# Designing a nanobody against a plasmid maintenance system antidote protein

Target, plasmid maintenance system antidote protein: MYVKIGDEIAFHPGECLEEFVESCRMTPYQLASKIGMDVDYVQGLIDGSQSVTKEFAKTMADHYGFADDGQFWLNLQETFDKKVGDRDV

Starting nanobody binder, numbered sequentially along the chain: QVKLQESGGGLVQPGESLTLSCAVSVRLNSDVSVGWYRQAPGKQREMVASILRFGLRAYLDSVKGRFTVSRDNTKNTVKLQMNSLKPEDTAIYYCNALVRRGGGRYDYWGQGTQVTVSS

Predicted complex (target, then binder):
């Protein structure tokens, strides 16, 4: 999911998660099962209705070797929130 | 036209290392996902290591901690450092680039390079 803000685009972290599951040839359900997280939460991340949590970031890092306990995911969420939050004001 | 060419494959003994390299004819930037896939005889092609959009690195569980993917955008190259090689790593290794433009996805594949780890 992404949001247009003027000429800029704010990408929800779910865009990156969707690419990840696709490159691994998995469904969101299979990912959720593999990492032991709620399927509704994982699907919500992909469709943009849920936000990255520290639990998700850490769990992904533990399973797939992302550096810094998955800080990459948290940074994507922070960037999205800032862009959308600026628009809401 | 995006062209990819792999190099660095070969025959090695278990426990040895290899570095695969992929020359890419399109500028590598954050909008291009690149990675390495492999296919062993009688098996489906599987993702080994990828650098996805926004710099996300992903690894197949069985290679995590042994393989490292990297990219050099100034040289338009993608590399796979393979350490502690095992016979089960024997496969043809393919470089891949995925370019997303608006609503379109464009996959580009190299010809592959053979990696054989003797048993």
């Amino acid at each position: 999911m992404y949001v247009k803000i003027g000429d800029e685009i704010a990408f929800h972290p779910g865009e990156c998660l969707e690419e990840f599951v696709e490159s691994c040839r998995m469904t969101p359900y299979q990912l959720a099962s593999k990492i032991g997280m709620d399927v509704d939460y994982v699907q919500g991340l992909i469709d943009g209705s849920q936000s990255v949590t520290k639990e998700f970031a850490k769990t992904m890092a533990d399973h797939y070797g992302f550096a810094d306990d998955g800080q990459f995911w948290l940074n994507l969420q922070e960037t999205f929130d800032k862009k959308v939050g600026d628009r809401d004001v | 036209q995006v062209k990819l060419q792999e190099s660095g494959g070969g025959l090695v003994q278990p426990g040895e290392s290899l570095t695969l390299s992929c020359a890419v004819s399109v500028r590598l930037n954050s909008d291009v996902s690149v990675g390495w896939y492999r296919q062993a005889p009688g098996k489906q092609r599987e993702m080994v290591a990828s650098i996805l959009r926004f710099g996300l690195r992903a690894y197949l569980d069985s290679v995590k901690g042994r393989f490292t993917v990297s990219r050099d955008n100034t040289k338009n190259t993608v590399k796979l450092q393979m350490n502690s090689l095992k016979p089960e790593d024997t496969a043809i290794y393919y470089c891949n680039a995925l370019v997303r433009r608006g609503g379109g996805r464009y996959d580009y594949w190299g010809q592959g390079t053979q990696v054989t780890v003797s048993s």

All structures and binding outcomes here were predicted by computer, not measured.

## Design 1

The binder received L to R at position 52 in CDR2 and R to Y at position 105 in CDR3. Neither original residue had reliable contacts, because the starting design, the first reference, could not be confidently placed on the target.

The pair was predicted to impair binding and was dropped. The placement remained uncertain, so contacts offered no explanation.

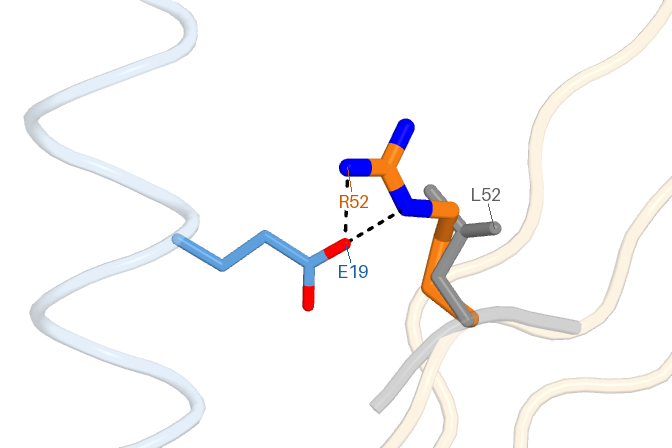
L to R at position 52 near target E19, with the old binder laid onto the new pose, the old side chain gray, the new one orange and target residues blue. Only one of the repeated predictions is pictured each time, with dashes for its possible hydrogen bonds; the description keeps to bonds found in a majority of the models.

## Design 2

The substitutions were L to F at position 56 in CDR2 and R to H at position 100 in CDR3, again with no known contacts beforehand.

This design came out ahead in the prediction and became the reference. Binder F56 nestled against target C16, F20, M60, G65, F72 and W73, while binder H100 hydrogen-bonded to target E19. An aromatic ring in that largely hydrophobic patch and a polar partner for the glutamate could both have helped.

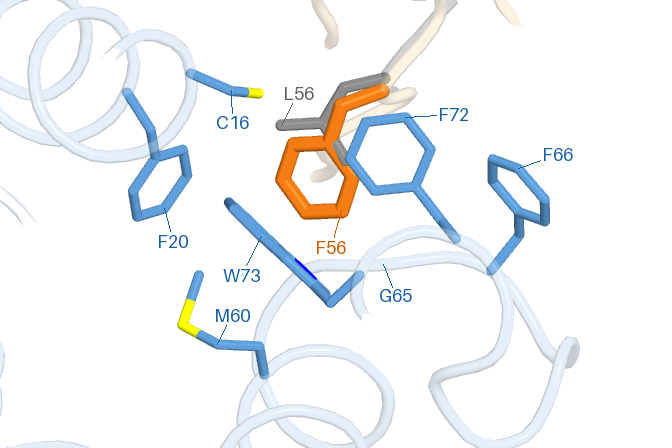
L to F at position 56, with target C16, F20, M60, F72 and W73.

## Design 3

In CDR2, F to Y at position 54 accompanied G to D at position 55. Binder F54 had rested against target F11, C16, F72 and L76, and G55 had grazed target F72.

The modelled interaction got much weaker, and no reliable pose remained. A hydroxyl and a carboxylate may have been costly beside these nonpolar residues. Design 2 stayed the reference.

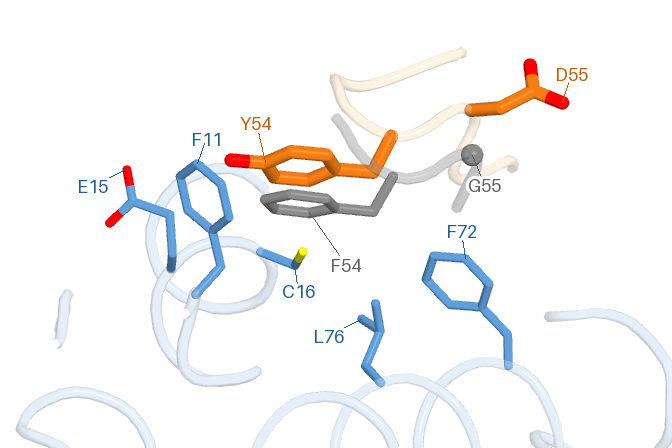
F to Y at position 54 and G to D at position 55, with target F11, C16, F72 and L76.

## Design 4

Next came S to L at position 33 in CDR1 and F to W at position 56. Binder S33 had hydrogen-bonded to target E19, and F56 had occupied the patch around target F20 and W73.

The pair was predicted to be very harmful and was discarded. The binder's position became uncertain. Leucine cannot make serine's side-chain hydrogen bond, and tryptophan may have been too bulky.

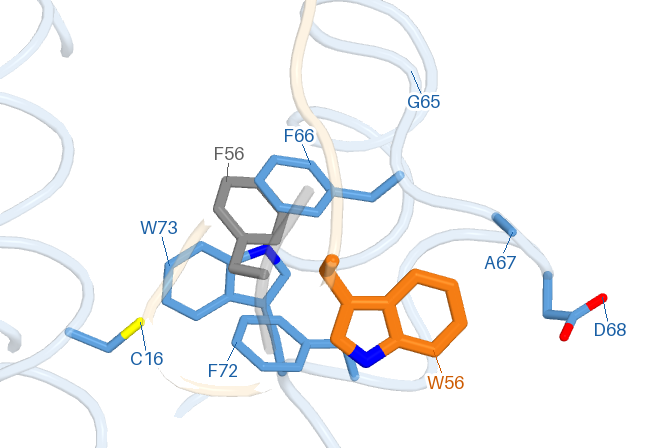
F to W at position 56, with target C16, F66, F72 and W73.

## Design 5

This design combined F to K at position 54 with R to Q at position 105. Binder F54 had covered the patch around target F11 and L76, while R105 had formed salt bridges with target E18 and E22.

It fell far behind in the prediction, without a trustworthy pose, and was set aside. Adding charge at a nonpolar site and removing it beside the glutamates were both plausible causes.

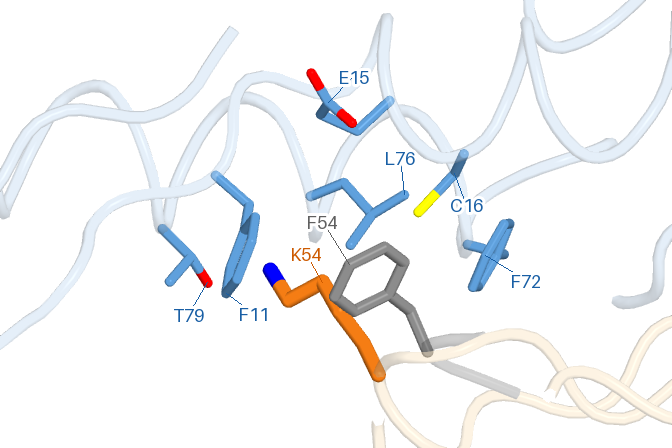
F to K at position 54, with target F11, C16, F72 and L76.

## Design 6

CDR2 received G to R at position 55 and Y to L at position 59. Binder G55 had brushed target F72. Binder Y59 had touched target F66 and shared a backbone hydrogen bond with target Y64.

The changes were predicted to be harmless but no help, so design 2 remained the reference. Binder R55 and L59 only skimmed target F72 and Y64, respectively, and binder F56 lost contact with target M60. Positions 55 and 59 therefore seemed peripheral.

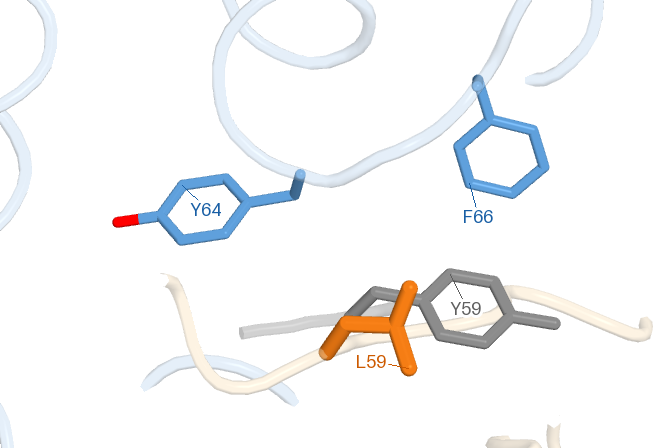
Y to L at position 59, with target Y64 and F66.

## Design 7

Here F to Y at position 56 was paired with L to R at position 98 in CDR3. Binder F56 had sat among the target's aromatic residues, and L98 had leaned on target E19.

The pair was predicted to weaken binding greatly and was not kept. No dependable pose emerged. Arginine near a glutamate looks attractive, but it may not have fitted, or the tyrosine hydroxyl may have been buried without a partner.

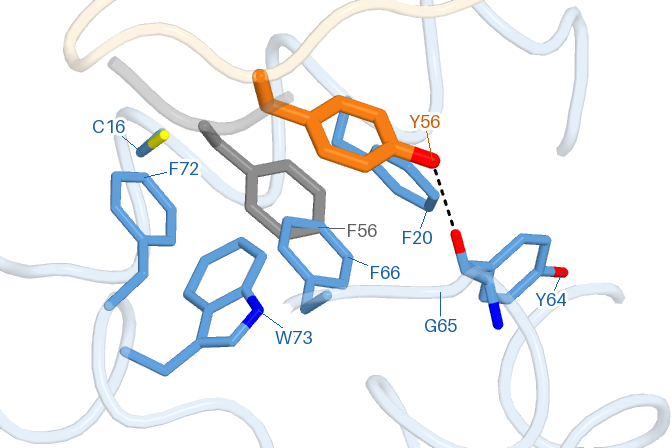
F to Y at position 56, with target C16, F20, F72 and W73.

## Design 8

F to Y at position 56 now came with A to L at position 58 in CDR2. Both original binder residues had contacted target F20.

This design also came out far behind design 2 in the prediction, with no settled pose. The repeat cast suspicion on tyrosine, although leucine could have crowded target F20.

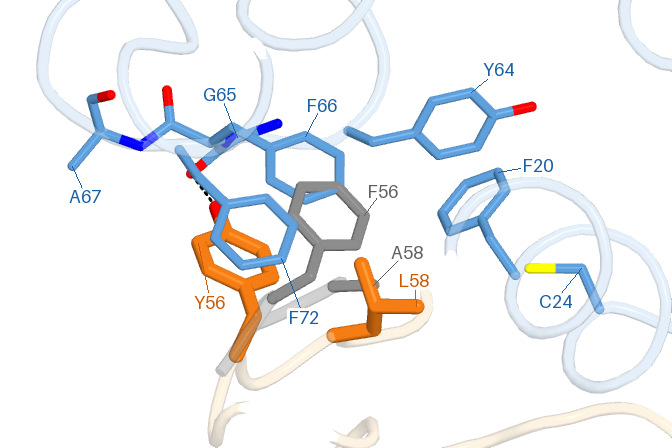
F to Y at position 56 and A to L at position 58, with target F20, Y64, F66 and F72.

## Design 9

The substitutions were R to L at position 53 in CDR2 and G to D at position 103 in CDR3. Binder R53 had formed salt bridges with target E15 and E19, plus a backbone hydrogen bond to E19. Binder G103 had made no lasting contact.

The modelled interaction got much stronger, and this design became the reference. Binder L53 kept the backbone bond and lay against target F11, E15 and C16, while D103 found no steady partner. Binder M47, H100 and R105 gained packing with target S23, F11 and E18, respectively. Binder F56 lost target M60, and binder Y59 and K64 lost hydrogen bonds to the target's backbone.

Exposed salt bridges often contribute little because water competes for the charges, so extending the hydrophobic contact may have been worth more. Neither substitution was tested alone, however.

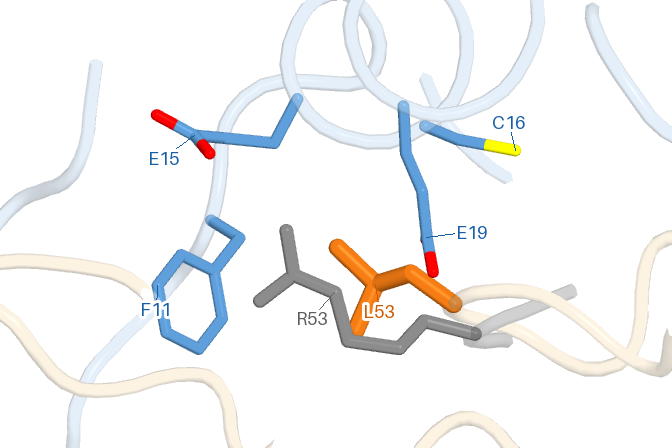
R to L at position 53, with target F11, E15, C16 and E19.

## Design 10

F to V at position 56 was combined with R to T at position 101 in CDR3. Binder F56 had contacted target C16, F20, F72 and W73, whereas R101 had only grazed target F11.

The pair was predicted to impair binding severely and was dropped. The pose became unreliable, perhaps because valine was too short to replace the ring.

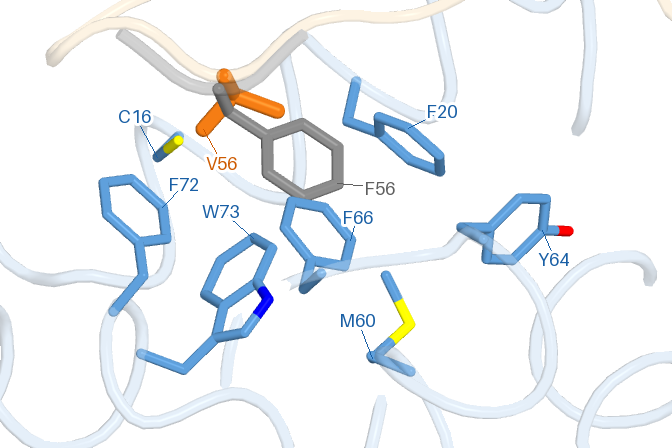
F to V at position 56, with target C16, F20, F72 and W73.

## Design 11

This design carried F to Q at position 54 and F to V at position 56. The two binder rings had covered adjoining patches that shared target C16 and F72.

Predicted binding weakened sharply, with no clear placement, and design 9 remained the reference. A polar amide and a small aliphatic group probably covered this surface poorly.

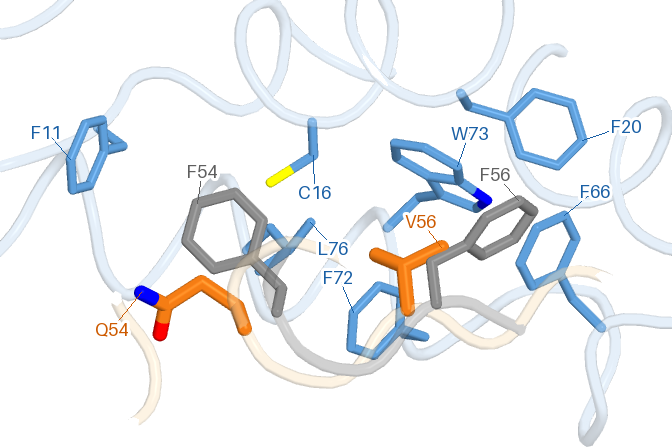
F to Q at position 54 and F to V at position 56, with target F11, C16, F20, F72 and W73.

## Design 12

L to I at position 98 joined F to V at position 56. Binder L98 had only light contact with target E19 in the reference, while F56 was seated in its hydrophobic patch.

The combination was predicted to be very harmful and was discarded. It gave no credible pose. With so conservative a change at position 98, valine was the likelier cause.

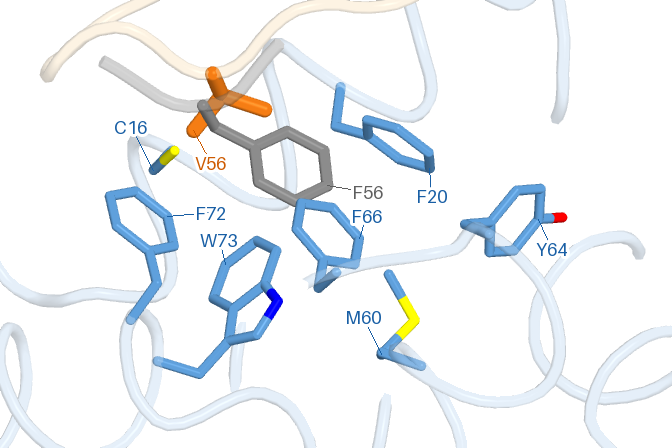
F to V at position 56, with target F20, M60, F72 and W73.

## Design 13

S to P at position 30 in CDR1 accompanied F to V at position 56. Binder S30 had no persistent target contact, unlike F56 beside target F20 and W73.

The design finished far behind the reference in the prediction and could not be placed reliably. Valine was again suspect, though proline could have distorted CDR1.

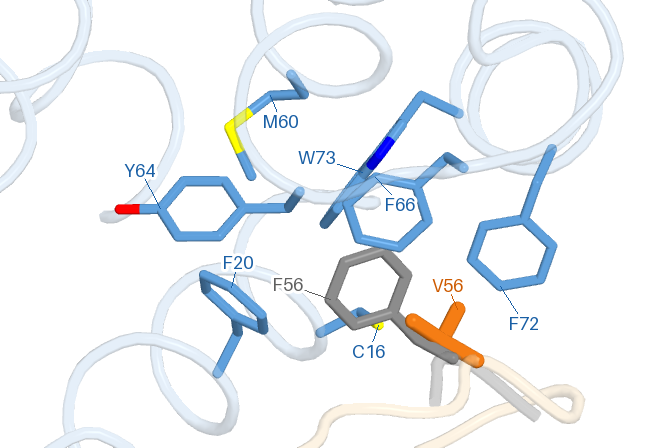
F to V at position 56, with target C16, F20, F66 and W73.

## Design 14

The binder received F to L at position 54 and F to V at position 56. Together, the original rings had spanned target F11, C16, F20, F72, W73 and L76.

The modelled interaction got much weaker, and neither substitution was kept. A pose survived, but binder L54 no longer reached target F11 or F72, and V56 exchanged target F20 for F66. Binder H100 also stopped packing against target E19. Hydrophobicity apparently was not enough without the right size and shape.

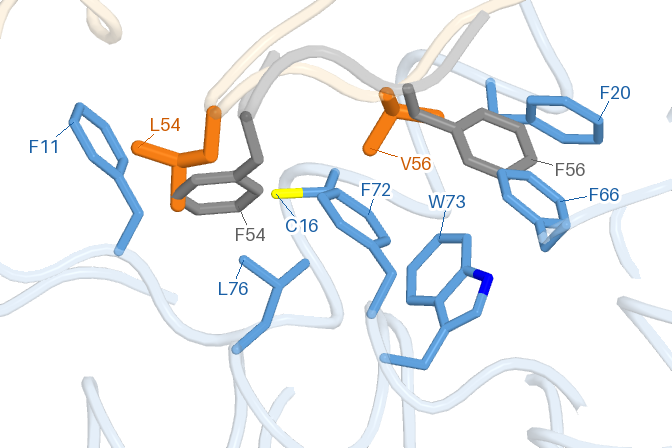
F to L at position 54 and F to V at position 56, with target F11, F20, F66, F72 and L76.

## Design 15

In CDR2, L to Y at position 52 came with L to I at position 53. Binder L52 had touched target E19 and F20. Binder L53 had lain against target F11, E15 and C16, with its backbone bonded to E19.

The pair was predicted to impair binding heavily and was dropped. No firm pose was found. Tyrosine's bulk or isoleucine's branching near the backbone may have disturbed the loop's fit.

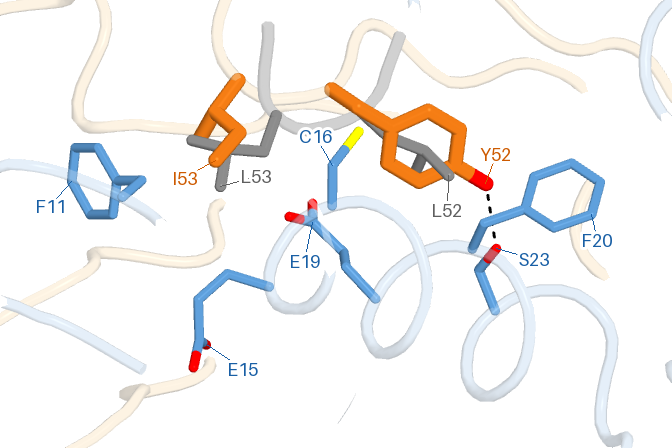
L to Y at position 52 and L to I at position 53, with target F11, E15, E19 and F20.

## Design 16

L to I at position 52 was paired with F to L at position 56, restoring the starting residue there. Binder L52 had contacted target E19 and F20, and F56 target C16, F20, F72 and W73.

This design came out far behind in the prediction and was set aside. Both new residues kept those neighbors, with I52 adding target C16 and L56 adding target F66, so local contacts did not explain the drop. Binder H100 lost its packing against target E19, however, and R105 lost its packing and salt bridge with target E18, suggesting a poorer fit for CDR3.

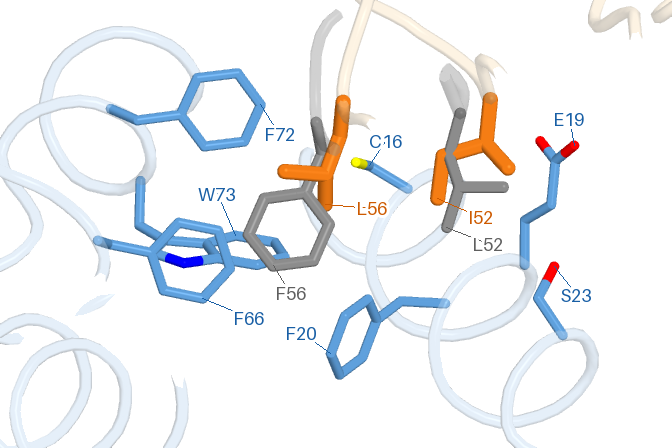
L to I at position 52 and F to L at position 56, with target C16, E19, F20, F66 and W73.

## Design 17

The substitutions were L to R at position 53, another reversion, and F to G at position 54. Both binder residues had contacted target F11 and C16, with F54 also reaching target F72 and L76.

The pair was predicted to weaken binding greatly and was not kept. Binder R53 regained salt bridges with target E15 and E19, but G54 only brushed target F72. The pose shifted, restoring the hydrogen bonds of binder Y59 and K64 while separating binder R45, M47 and F56 from target R25, S23 and C16, respectively. The recovered polar contacts apparently could not replace the hydrophobic ones.

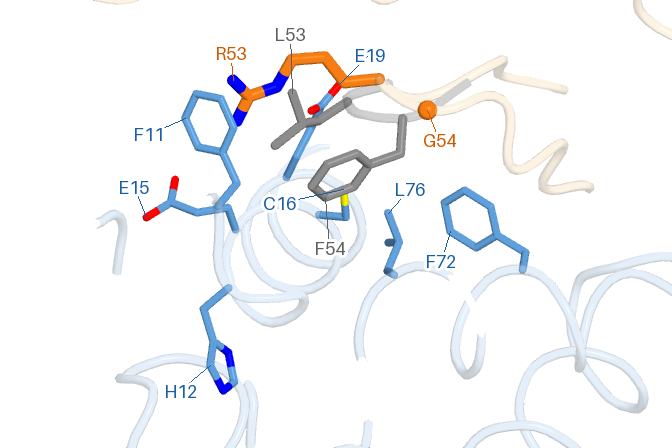
L to R at position 53 and F to G at position 54, with target F11, E15, C16, E19 and F72.

## The final design

Design 9 was the best overall, carrying R to L at position 53, L to F at position 56, R to H at position 100 and G to D at position 103. It came out far ahead of the start in the prediction, with moderate confidence in its interface.

Final sequence: QVKLQESGGGLVQPGESLTLSCAVSVRLNSDVSVGWYRQAPGKQREMVASILLFGFRAYLDSVKGRFTVSRDNTKNTVKLQMNSLKPEDTAIYYCNALVHRGDGRYDYWGQGTQVTVSS

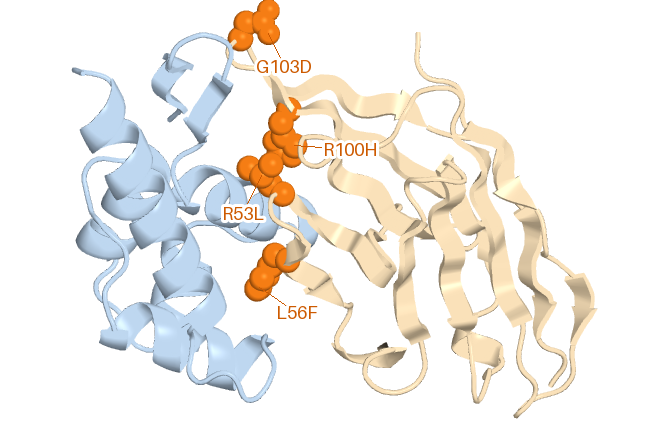
The final complex, with the target pale blue, the binder pale orange and side chains that differ from the start as orange spheres.

## What the predictions favored for this target

The predictions favored a hydrophobic CDR2, with leucine at binder positions 52 and 53 and phenylalanine at 54 and 56, covering target F11, C16, F20, F72, W73 and L76. A small alanine at binder position 58 sat against target F20.

Polar partners lined the target's acidic helix. Binder S33 and H100 hydrogen-bonded to target E19, and binder R105 formed salt bridges with target E15, E18 and E22. From the framework, binder R45 made a backbone hydrogen bond with target R25, M47 touched target S23, and D61 paired with target K34. Binder positions 55 and 59 appeared tolerant in design 6.

Substitutions always came in pairs, so individual effects remained inferences. Even so, the clearest thing to avoid was replacing binder F54 or F56: every design that did so, whether with a smaller, larger or more polar side chain, was predicted to bind much more weakly.